Interface replacements in a minibinder against a methyltransferase DNA binding domain protein

The target is a methylated-DNA-[protein]-cysteine S-methyltransferase DNA binding domain-containing protein. Its site centres on a helix bearing both nonpolar and acidic side chains, against which a 76-residue minibinder is modelled. Every structure and binding outcome described here is computed rather than measured.

Target sequence: MKPFTERAVNIIADIPQGKVMTYGQIAELAGSPRAARQVVRILHSMSEKYKLPWHRVLNSKGEIGFRDEEQMMGQRLSLEAEGVHFIGNNRIELGKYQHHPESEWNTHTEVSIKQTENEGK

Starting binder sequence: MSEEYYLFAVKPRKSPDEPLIVYVFRGSKEELERAKRLAERHGMNIAAFSKSYEKMKRVAERHGFEVVEIPLEELQ

Structure prediction before any mutation:
């Protein structure tokens, strides 16, 4: 498996239930920001073998991709089952549901600081 | 003789404990356009509007949904 493909597969596999990512976001995190179409090809060829949550991957507008009616319904139903709310036929509010794995390690340093004291004396 | 259509709708789940159900309404195109508005008022999201009942039922079942057909009259 190519290094880009392996990284993309791992990123996709780790998308939490009820969260989504975009093709371009995955491509950037996998090391090739211009390779969003390669992420689409990876999802097509490897989702069944690796049981990838392909339904959690959308375009940059937060839309279900250009698929036939059967595939669009399947993706929508999977996201609805996970509590993702749609705005119309095929779009979600990315700001609400987008997963940002890079932000977790970026915020690690800030979270370690504790200063909240209850009024306990 | 009107052609038969199928409206597939889901009610968003509030918790993982709720069952995965797709409700299906059968009727003419005109009847189902009205039913769409009624279903939306009852908090349902329209997932598909199709003539292909068996194909779409298989899609729902593959994704873990039970398919429940409801008579249009029960939408009031």
């Amino acid at each position: 498996m190519k290094p880009f493909t392996e990284r993309a597969v791992n990123i996709i596999a780790d998308i939490p239930q009820g969260k989504v990512m975009t093709y371009g976001q995955i491509a950037e995190l996998a090391g090739s920001p211009r390779a969003a179409r390669q992420v689409v090809r990876i999802l097509h060829s490897m989702s069944e073998k690796y049981k990838l949550p392909w339904h959690r991957v959308l375009n940059s507008k937060g839309e279900i991709g250009f698929r036939d009616e059967e595939q669009m319904m399947g993706q929508r139903l999977s996201l609805e089952a996970e509590g993702v709310h749609f705005i119309g036929n095929n779009r979600i509010e990315l700001g609400k549901y987008q997963h940002h794995p890079e932000s977790e390690w970026n915020t690690h340093t800030e979270v370690s600081i504790k200063q909240t004291e209850n009024e306990g004396k | 003789m009107s052609e038969e259509y199928y409206l597939f709708a889901v009610k968003p789940r509030k918790s993982p404990d709720e069952p995965l159900i797709v409700y299906v309404f059968r009727g003419s195109k005109e009847e189902l356009e009205r039913a769409k508005r009624l279903a939306e008022r009852h908090g349902m999201n329209i997932a598909a509007f199709s003539k292909s009942y068996e194909k779409m039922k298989r899609v729902a079942e593959r994704h873990g949904f039970e398919v429940v057909e409801i008579p249009l009259e029960e939408l009031q």

In the starting model, binder Phe8, Ala48, Met56 and Val59 surround target Met73, while binder Val22, Ala47 and Phe65 meet target Leu77. Binder Arg13, Asn45 and His63 form hydrogen bonds to the target's Ala81 backbone, Glu80 and Ser78, respectively. Each candidate carries replacements in the binder and is compared with its parent, the best design up to that point.

The first candidate, with Leu20→Phe, Val22→Gln and Val59→Ala, is predicted to perform far worse against the target than the parent. The original side chains rest on target Ala81, Leu77 and the Glu70/Met73 pair, respectively. A polar glutamine and a smaller alanine may weaken that packing, but the candidate has no reliable pose to confirm this.

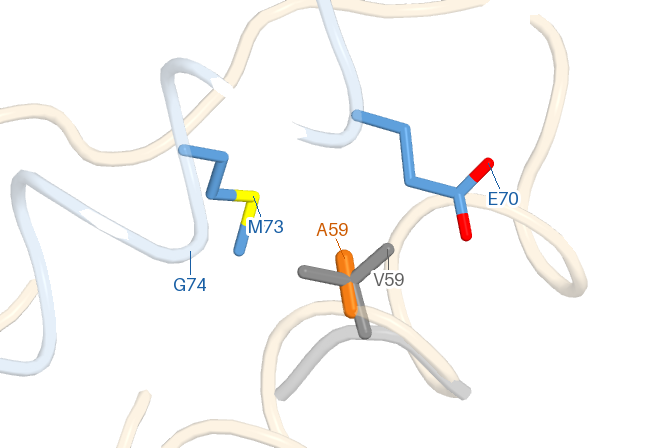
Val59→Ala is overlaid on the parent's pose, with the old side chain gray, the new one orange and target Glu70, Met73 and Gly74 blue. In every panel, a dashed line is a polar contact in that particular model; a bond that most other predictions lack is treated as absent in the text.

For Leu20→Val, Lys55→Glu and Val59→Lys, the prediction is a large setback. Binder Lys55 and Val59 both lie against target Glu70 in the parent. The new arrangement is uncertain, though glutamate could repel that acid and lysine could bring an unwelcome charge beside target Met73.

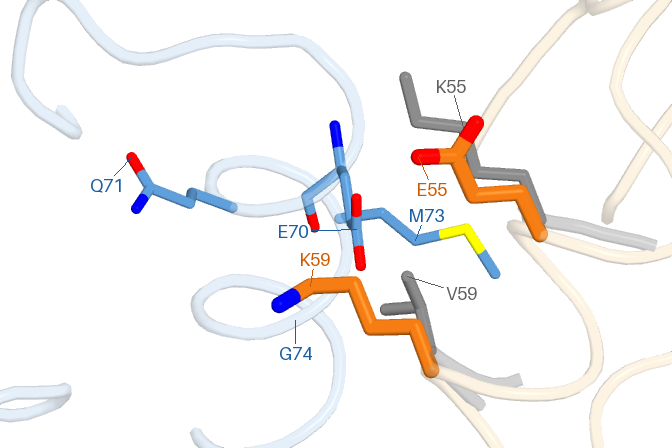
Val59→Lys and Lys55→Glu are overlaid on the parent's pose near target Glu70 and Met73.

With Val10→Arg, Leu20→Ile and Phe49→Ile, the binder is expected to bind much less readily. In the parent, Val10 touches target Glu80 and Leu20 touches target Ala81, while Phe49 makes no consistent contact. Arginine could in principle pair with the glutamate, but no dependable complex emerges, perhaps because it needs more room than valine.

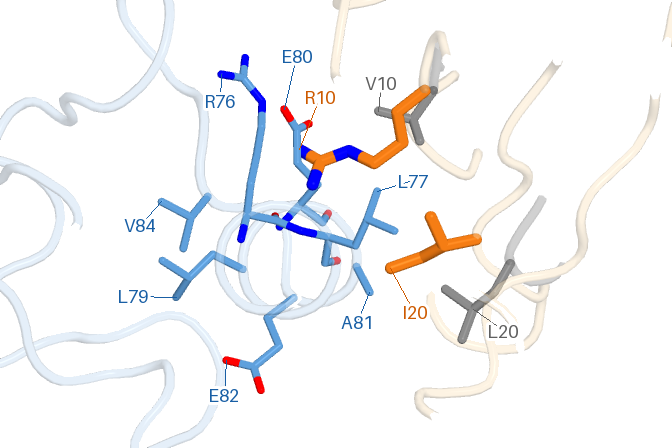
Val10→Arg and Leu20→Ile are superimposed on the parent's pose beside target Glu80 and Ala81.

Once Val22→Tyr, Ile46→Asn and Phe65→Arg are made, the modelled interaction is undermined. Binder Val22 and Phe65 originally cover target Leu77, and Ile46 only grazes target Arg76. Exchanging a phenyl ring for a charged group may spoil the nonpolar cover, although the new contacts cannot be assigned.

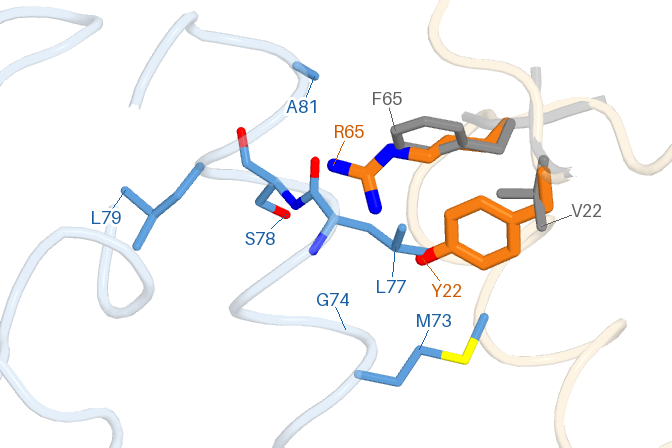
Phe65→Arg and Val22→Tyr are overlaid on the parent's pose near target Leu77, Ser78 and Ala81.

Against the target, the candidate with Glu40→Arg, Ser52→Asp and Val59→Ile is predicted to perform worse than the parent. Of the replaced residues, only Val59 makes steady contact, with target Glu70 and Met73. The candidate's placement is uncertain, and the contacts do not reveal which replacement is responsible.

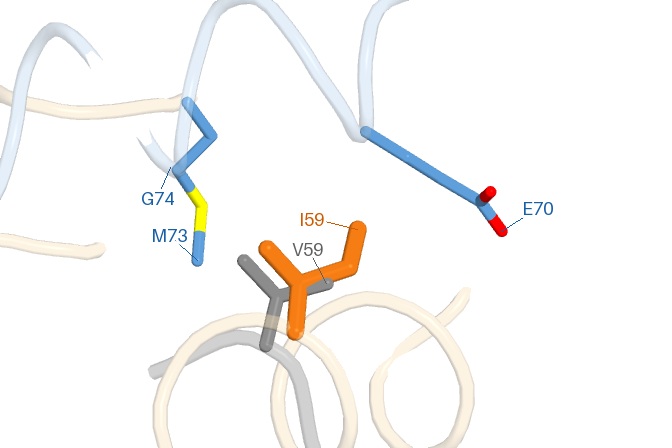
Val59→Ile is shown with target Glu70, Met73 and Gly74.

Val59→Lys alone is a predicted setback. Valine's contact with target Glu70 and Met73 gives way to a poorly defined complex. Because the replacement is isolated, it suggests that nonpolar packing matters more here than a possible charge pair with the glutamate. The starting design remains the parent.

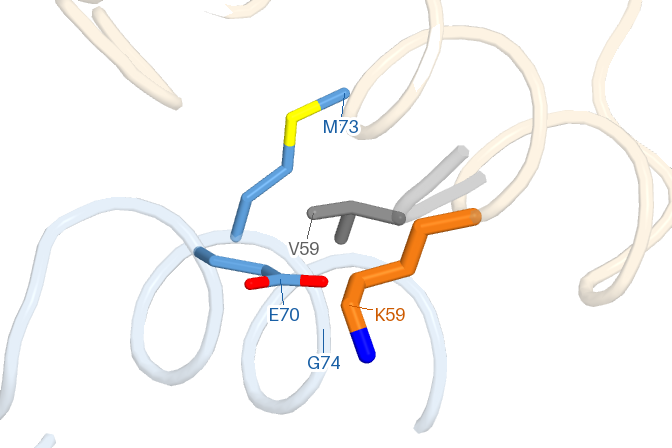
Val59→Lys is shown with target Glu70, Met73 and Gly74.

With Arg13→Gln, Val22→Leu and Ala47→Ser, the binder is expected to bind much more readily. Ala47 lay against target Leu77, whereas Ser47 forms a hydrogen bond to target Glu80, a natural partner for a small hydroxyl donor. Gln13 bonds to target Gln17 and, through its own backbone, to the target Ala81 backbone that arginine also engaged. Leu22 only brushes target Leu77.

Elsewhere, binder Val10 gains target Ala81, binder Pro12 gains target Gly83, and binder Asn45 moves its bond from the side chain of target Glu80 to the backbone. Contacts from binder Phe8 to target Met73 and from binder Met56 to target Glu69 disappear. The reorganized hydrogen bonds plausibly explain the gain, though no replacement is isolated. All three are carried forward.

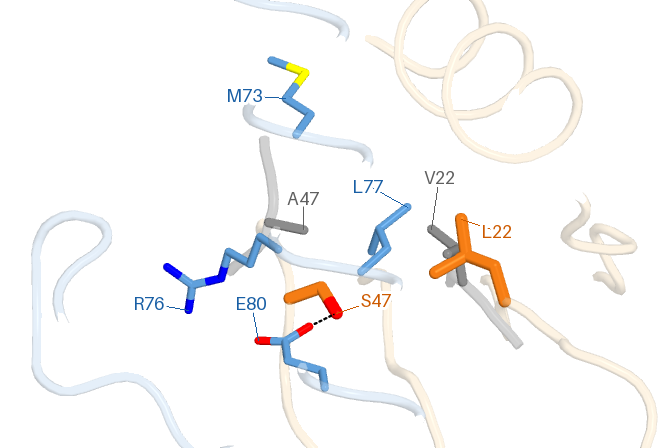
Ala47→Ser and Val22→Leu are shown with target Met73, Arg76, Leu77 and Glu80.

Once Pro12→Asn, Ile46→Ala and Arg58→His are made, the computed interaction is severely undermined. Asn12 only skims target Ala81 and Gly83, where proline sat against the glycine, and Ala46 loses isoleucine's light contacts. His58 lacks arginine's salt bridge to target Glu70, consistent with a shorter, mostly neutral side chain. These losses apparently outweigh a new contact between binder Met56 and target Leu77.

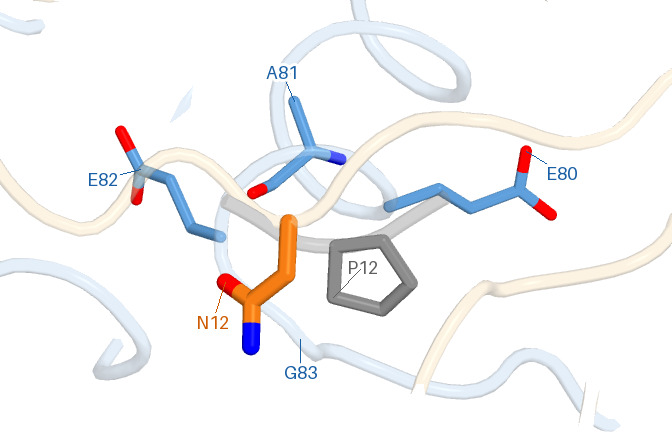
Pro12→Asn is shown with target Glu80, Ala81, Glu82 and Gly83.

The candidate with Pro12→Phe, Gln13→Phe, Asn45→Asp and Ser47→Arg is predicted to perform far worse than the parent. It cannot be placed reliably. In the parent, Gln13 bonds to target Gln17, Asn45 to target Glu80 and His85, and Ser47 to target Glu80. A phenylalanine side chain cannot supply the first bond, and aspartate may repel the glutamate.

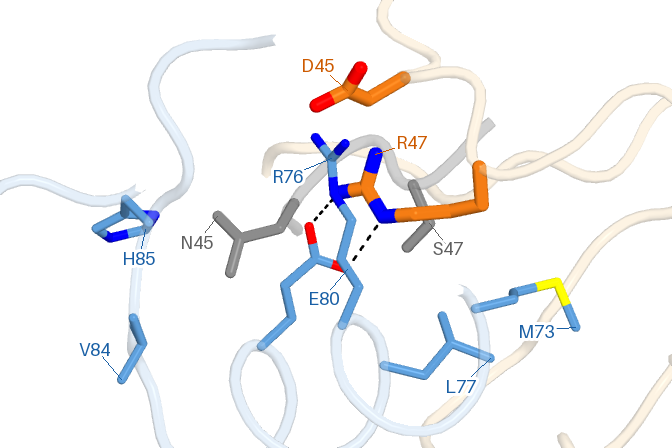
Ser47→Arg and Asn45→Asp are shown with target Arg76, Leu77, Glu80 and His85.

Together, Pro12→Lys, Pro16→Ala, Ser47→Phe and Phe65→Tyr amount to a large predicted setback. The binder shifts, with Phe47 lying on target Met73, Arg76 and Leu77 in place of serine's bond to target Glu80. Tyr65 bonds to the backbone of target Leu77 and Ala81, and Lys12 meets target His85 rather than Gly83. Meanwhile, binder Ala16 loses proline's contact with target Gln17, and binder Gln13 loses its hydrogen bonds. The new contacts seem a poor exchange for the parent's polar network.

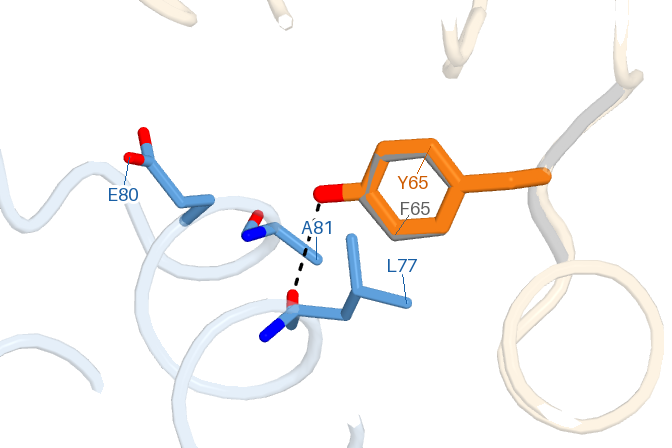
Phe65→Tyr is shown with target Leu77, Glu80 and Ala81, with the parent laid onto the new pose.

With Leu20→Arg, Ser47→Ala and Phe65→Tyr, the binder is expected to bind far less readily. Alanine removes the hydroxyl that bonds to target Glu80, while tyrosine adds one to a ring lying on target Leu77, Ser78 and Ala81. Either could be costly, as could the arginine, and no trustworthy pose distinguishes them.

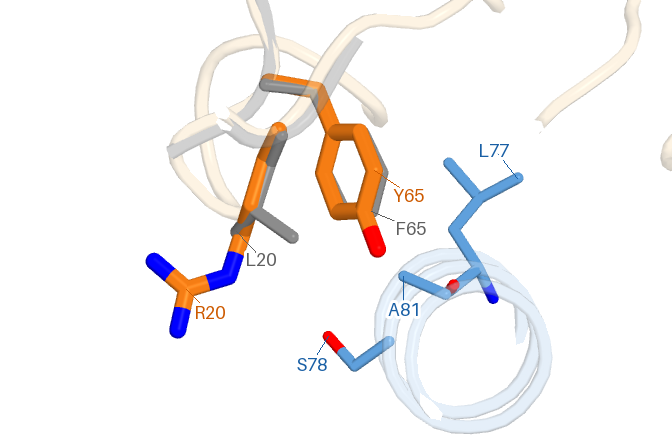
Phe65→Tyr and Leu20→Arg are overlaid on the parent's pose beside target Leu77, Ser78 and Ala81.

Once His63→Phe is made, the modelled interaction is strengthened. Histidine rests on target Trp54 and Gly74, and phenylalanine keeps both while also reaching target Gln71. A more hydrophobic ring probably suits the tryptophan and the helix surface that glycine leaves open. The gain belongs to this single replacement, which joins the parent.

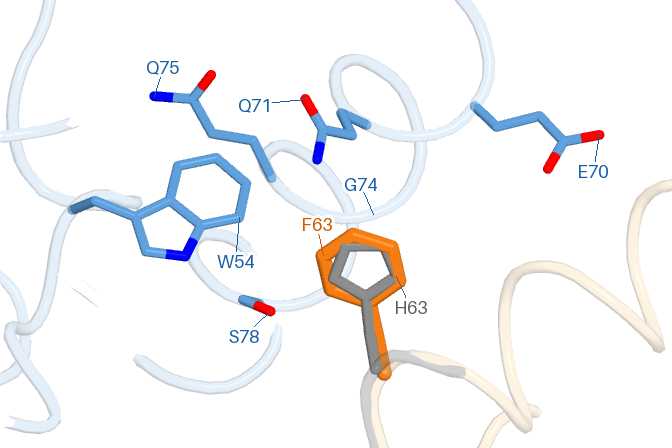
His63→Phe is shown with target Trp54, Gln71 and Gly74.

Against the target, the candidate with Val10→Lys, Ser47→Tyr, Ala60→Phe and Phe65→Met is predicted to perform far worse than the parent. Three small side chains near target Leu77, Glu80 and Ala81 become large, and the ring covering target Leu77 is lost. Crowding is plausible, but the new geometry is unresolved.

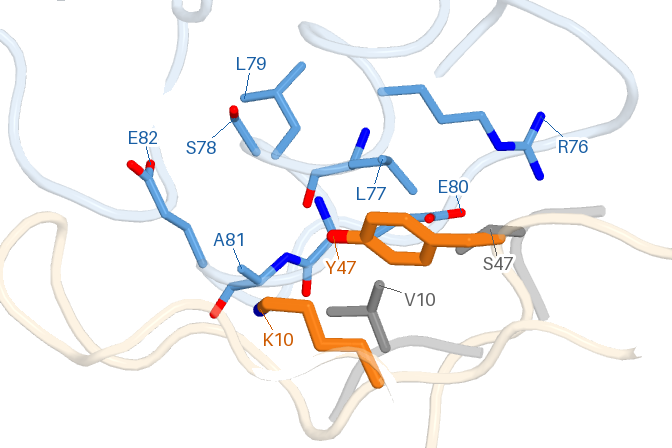
Ser47→Tyr and Val10→Lys are superimposed on the parent's pose near target Leu77, Glu80 and Ala81.

For Val10→Phe, Lys11→Leu, Asn45→Arg and Met56→Tyr, the computed result is a major setback. In the parent, Val10 and Asn45 fit against target Glu80, Asn45 bonds to target His85, and Met56 meets target Met73. Bulkier side chains may disrupt these fits, though the model offers no reliable view of them.

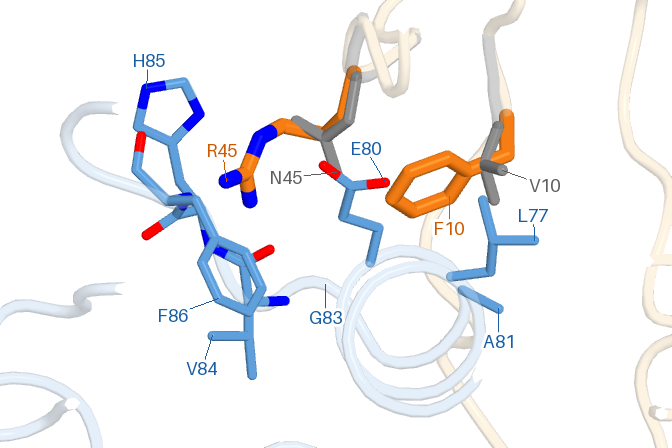
Asn45→Arg and Val10→Phe are overlaid on the parent's pose near target Glu80, Ala81 and His85.

With Ser47→Gln, Val59→Phe and Phe65→Trp, the binder is expected to bind much less readily. Each replacement enlarges a residue that already touches the target helix, at Glu80, Met73 and Leu77, respectively. No settled pose results, suggesting that similar polarity is not enough when size changes.

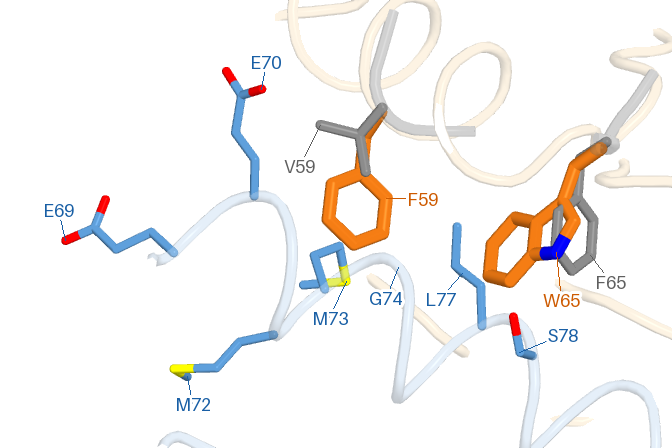
Val59→Phe and Phe65→Trp are overlaid on the parent's pose beside target Glu70, Met73 and Leu77.

Once Val10→Lys, Lys11→Tyr, Lys55→His and Val59→Asn are made, the predicted interaction is greatly undermined. The parent's Lys55 forms a salt bridge with target Glu69, which histidine is unlikely to maintain. Both valines also give way to polar residues, possibly weakening the packing on target Ala81 and Met73. The resulting contacts are uncertain.

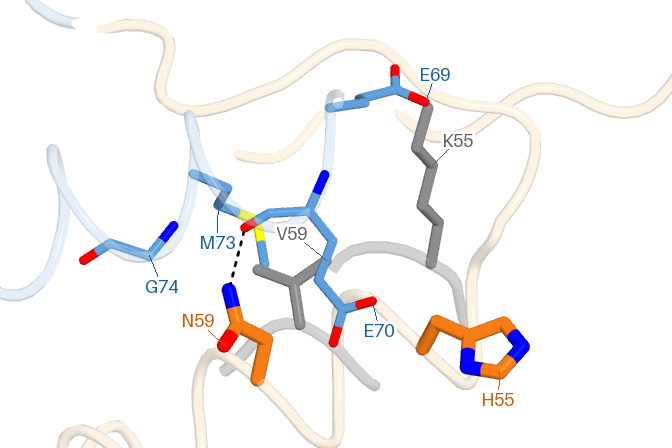
Val59→Asn and Lys55→His are shown with target Glu69, Glu70 and Met73.

The candidate with Asp17→Glu, Leu20→Lys, Val59→Ile and Ile70→Val is predicted to perform better than the parent. Lys20 rests against target Ala81, which leucine only grazed, and Ile59 keeps valine's contacts with target Glu70 and Met73. Binder positions 17 and 70 have no consistent target contact before or after. Fuller packing may help, but Val59→Ile also appeared in an earlier setback and cannot take the credit alone. All four replacements are carried forward.

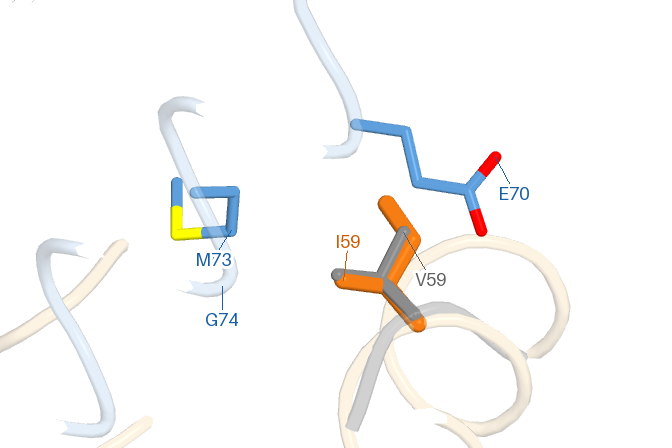
Val59→Ile is shown beside target Glu70, Met73 and Gly74.

For Pro12→Asn, Ser15→Thr, Phe63→Trp and Phe65→Arg, the prediction is a large setback. The parent has Pro12 on target Gly83, Phe63 on target Trp54 and Gly74, and Phe65 on target Leu77, Ser78 and Ala81. A larger ring and a charged chain may fit these surfaces poorly, although the candidate's pose is too uncertain to tell.

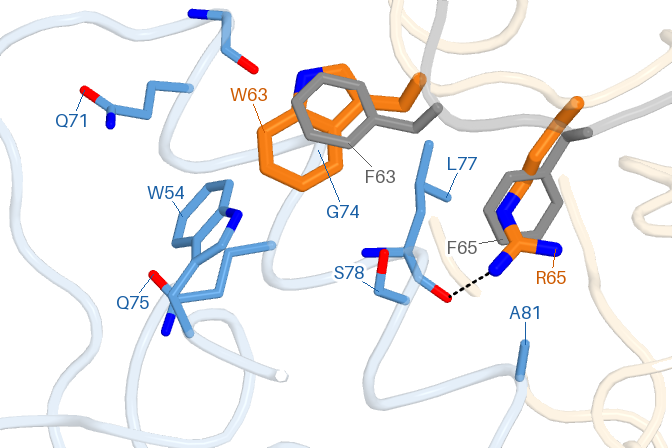
Phe63→Trp and Phe65→Arg are shown with target Trp54, Gly74, Leu77 and Ala81.

With Ser47→Tyr, Met56→Ile, Arg58→Ala and Phe63→Thr, the binder is expected to bind far less readily. The replacements remove the serine bonded to target Glu80, the methionine on target Met73 and Leu77, the arginine paired with target Glu70 and the ring against target Trp54. No dependable complex forms in the model, and any of these losses could contribute.

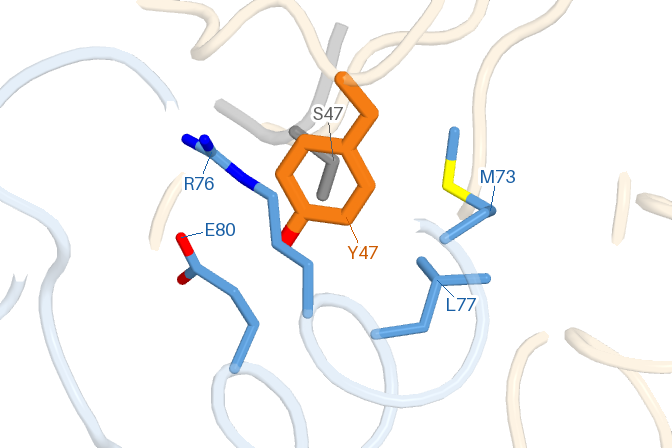
Ser47→Tyr is shown with target Met73, Arg76, Leu77 and Glu80.

The best design overall carries Arg13→Gln, Asp17→Glu, Leu20→Lys, Val22→Leu, Ala47→Ser, Val59→Ile, His63→Phe and Ile70→Val. It is predicted to perform far better than the starting design, and its interface is modelled with confidence.

Final binder sequence: MSEEYYLFAVKPQKSPEEPKILYVFRGSKEELERAKRLAERHGMNISAFSKSYEKMKRIAERFGFEVVEVPLEELQ

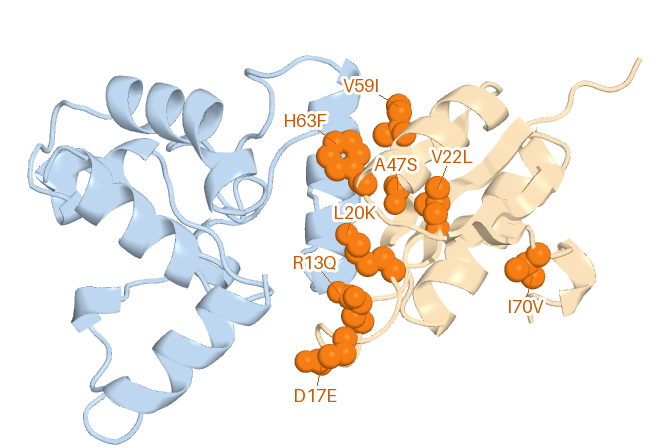
The final complex shows the target in pale blue and the binder in pale orange, with side chains that differ from the start as orange spheres.

The predictions favor a binder that covers the target helix with closely fitted nonpolar side chains. Binder Met56 and Ile59 cover target Met73, binder Phe65 lies over target Leu77, Ser78 and Ala81, and compact binder Val10 meets target Glu80 and Ala81. Phenylalanine at binder position 63, against target Trp54 and Gly74, has the most direct support because it improves the prediction on its own.

Around this core, the predictions favor short hydrogen-bonding residues at binder positions 47 and 45, with serine for target Glu80 and asparagine for target His85. In the binder's loop, Gln13 bonds to target Gln17 and the target Ala81 backbone, supported by packing from Pro12, Pro16 and Lys20. Positive side chains on the binder meet the acidic end of the helix, with Lys55 pairing with target Glu69, and Arg58 and Arg62 with target Glu70.

The predictions disfavor lysine in place of valine at binder position 59. They also disfavor candidates with bulky residues at binder positions 10 or 47, or without the binder's Pro12, Asn45, Lys55, Arg58 or Phe65, although these cautions come from combined replacements and are less certain for any one position.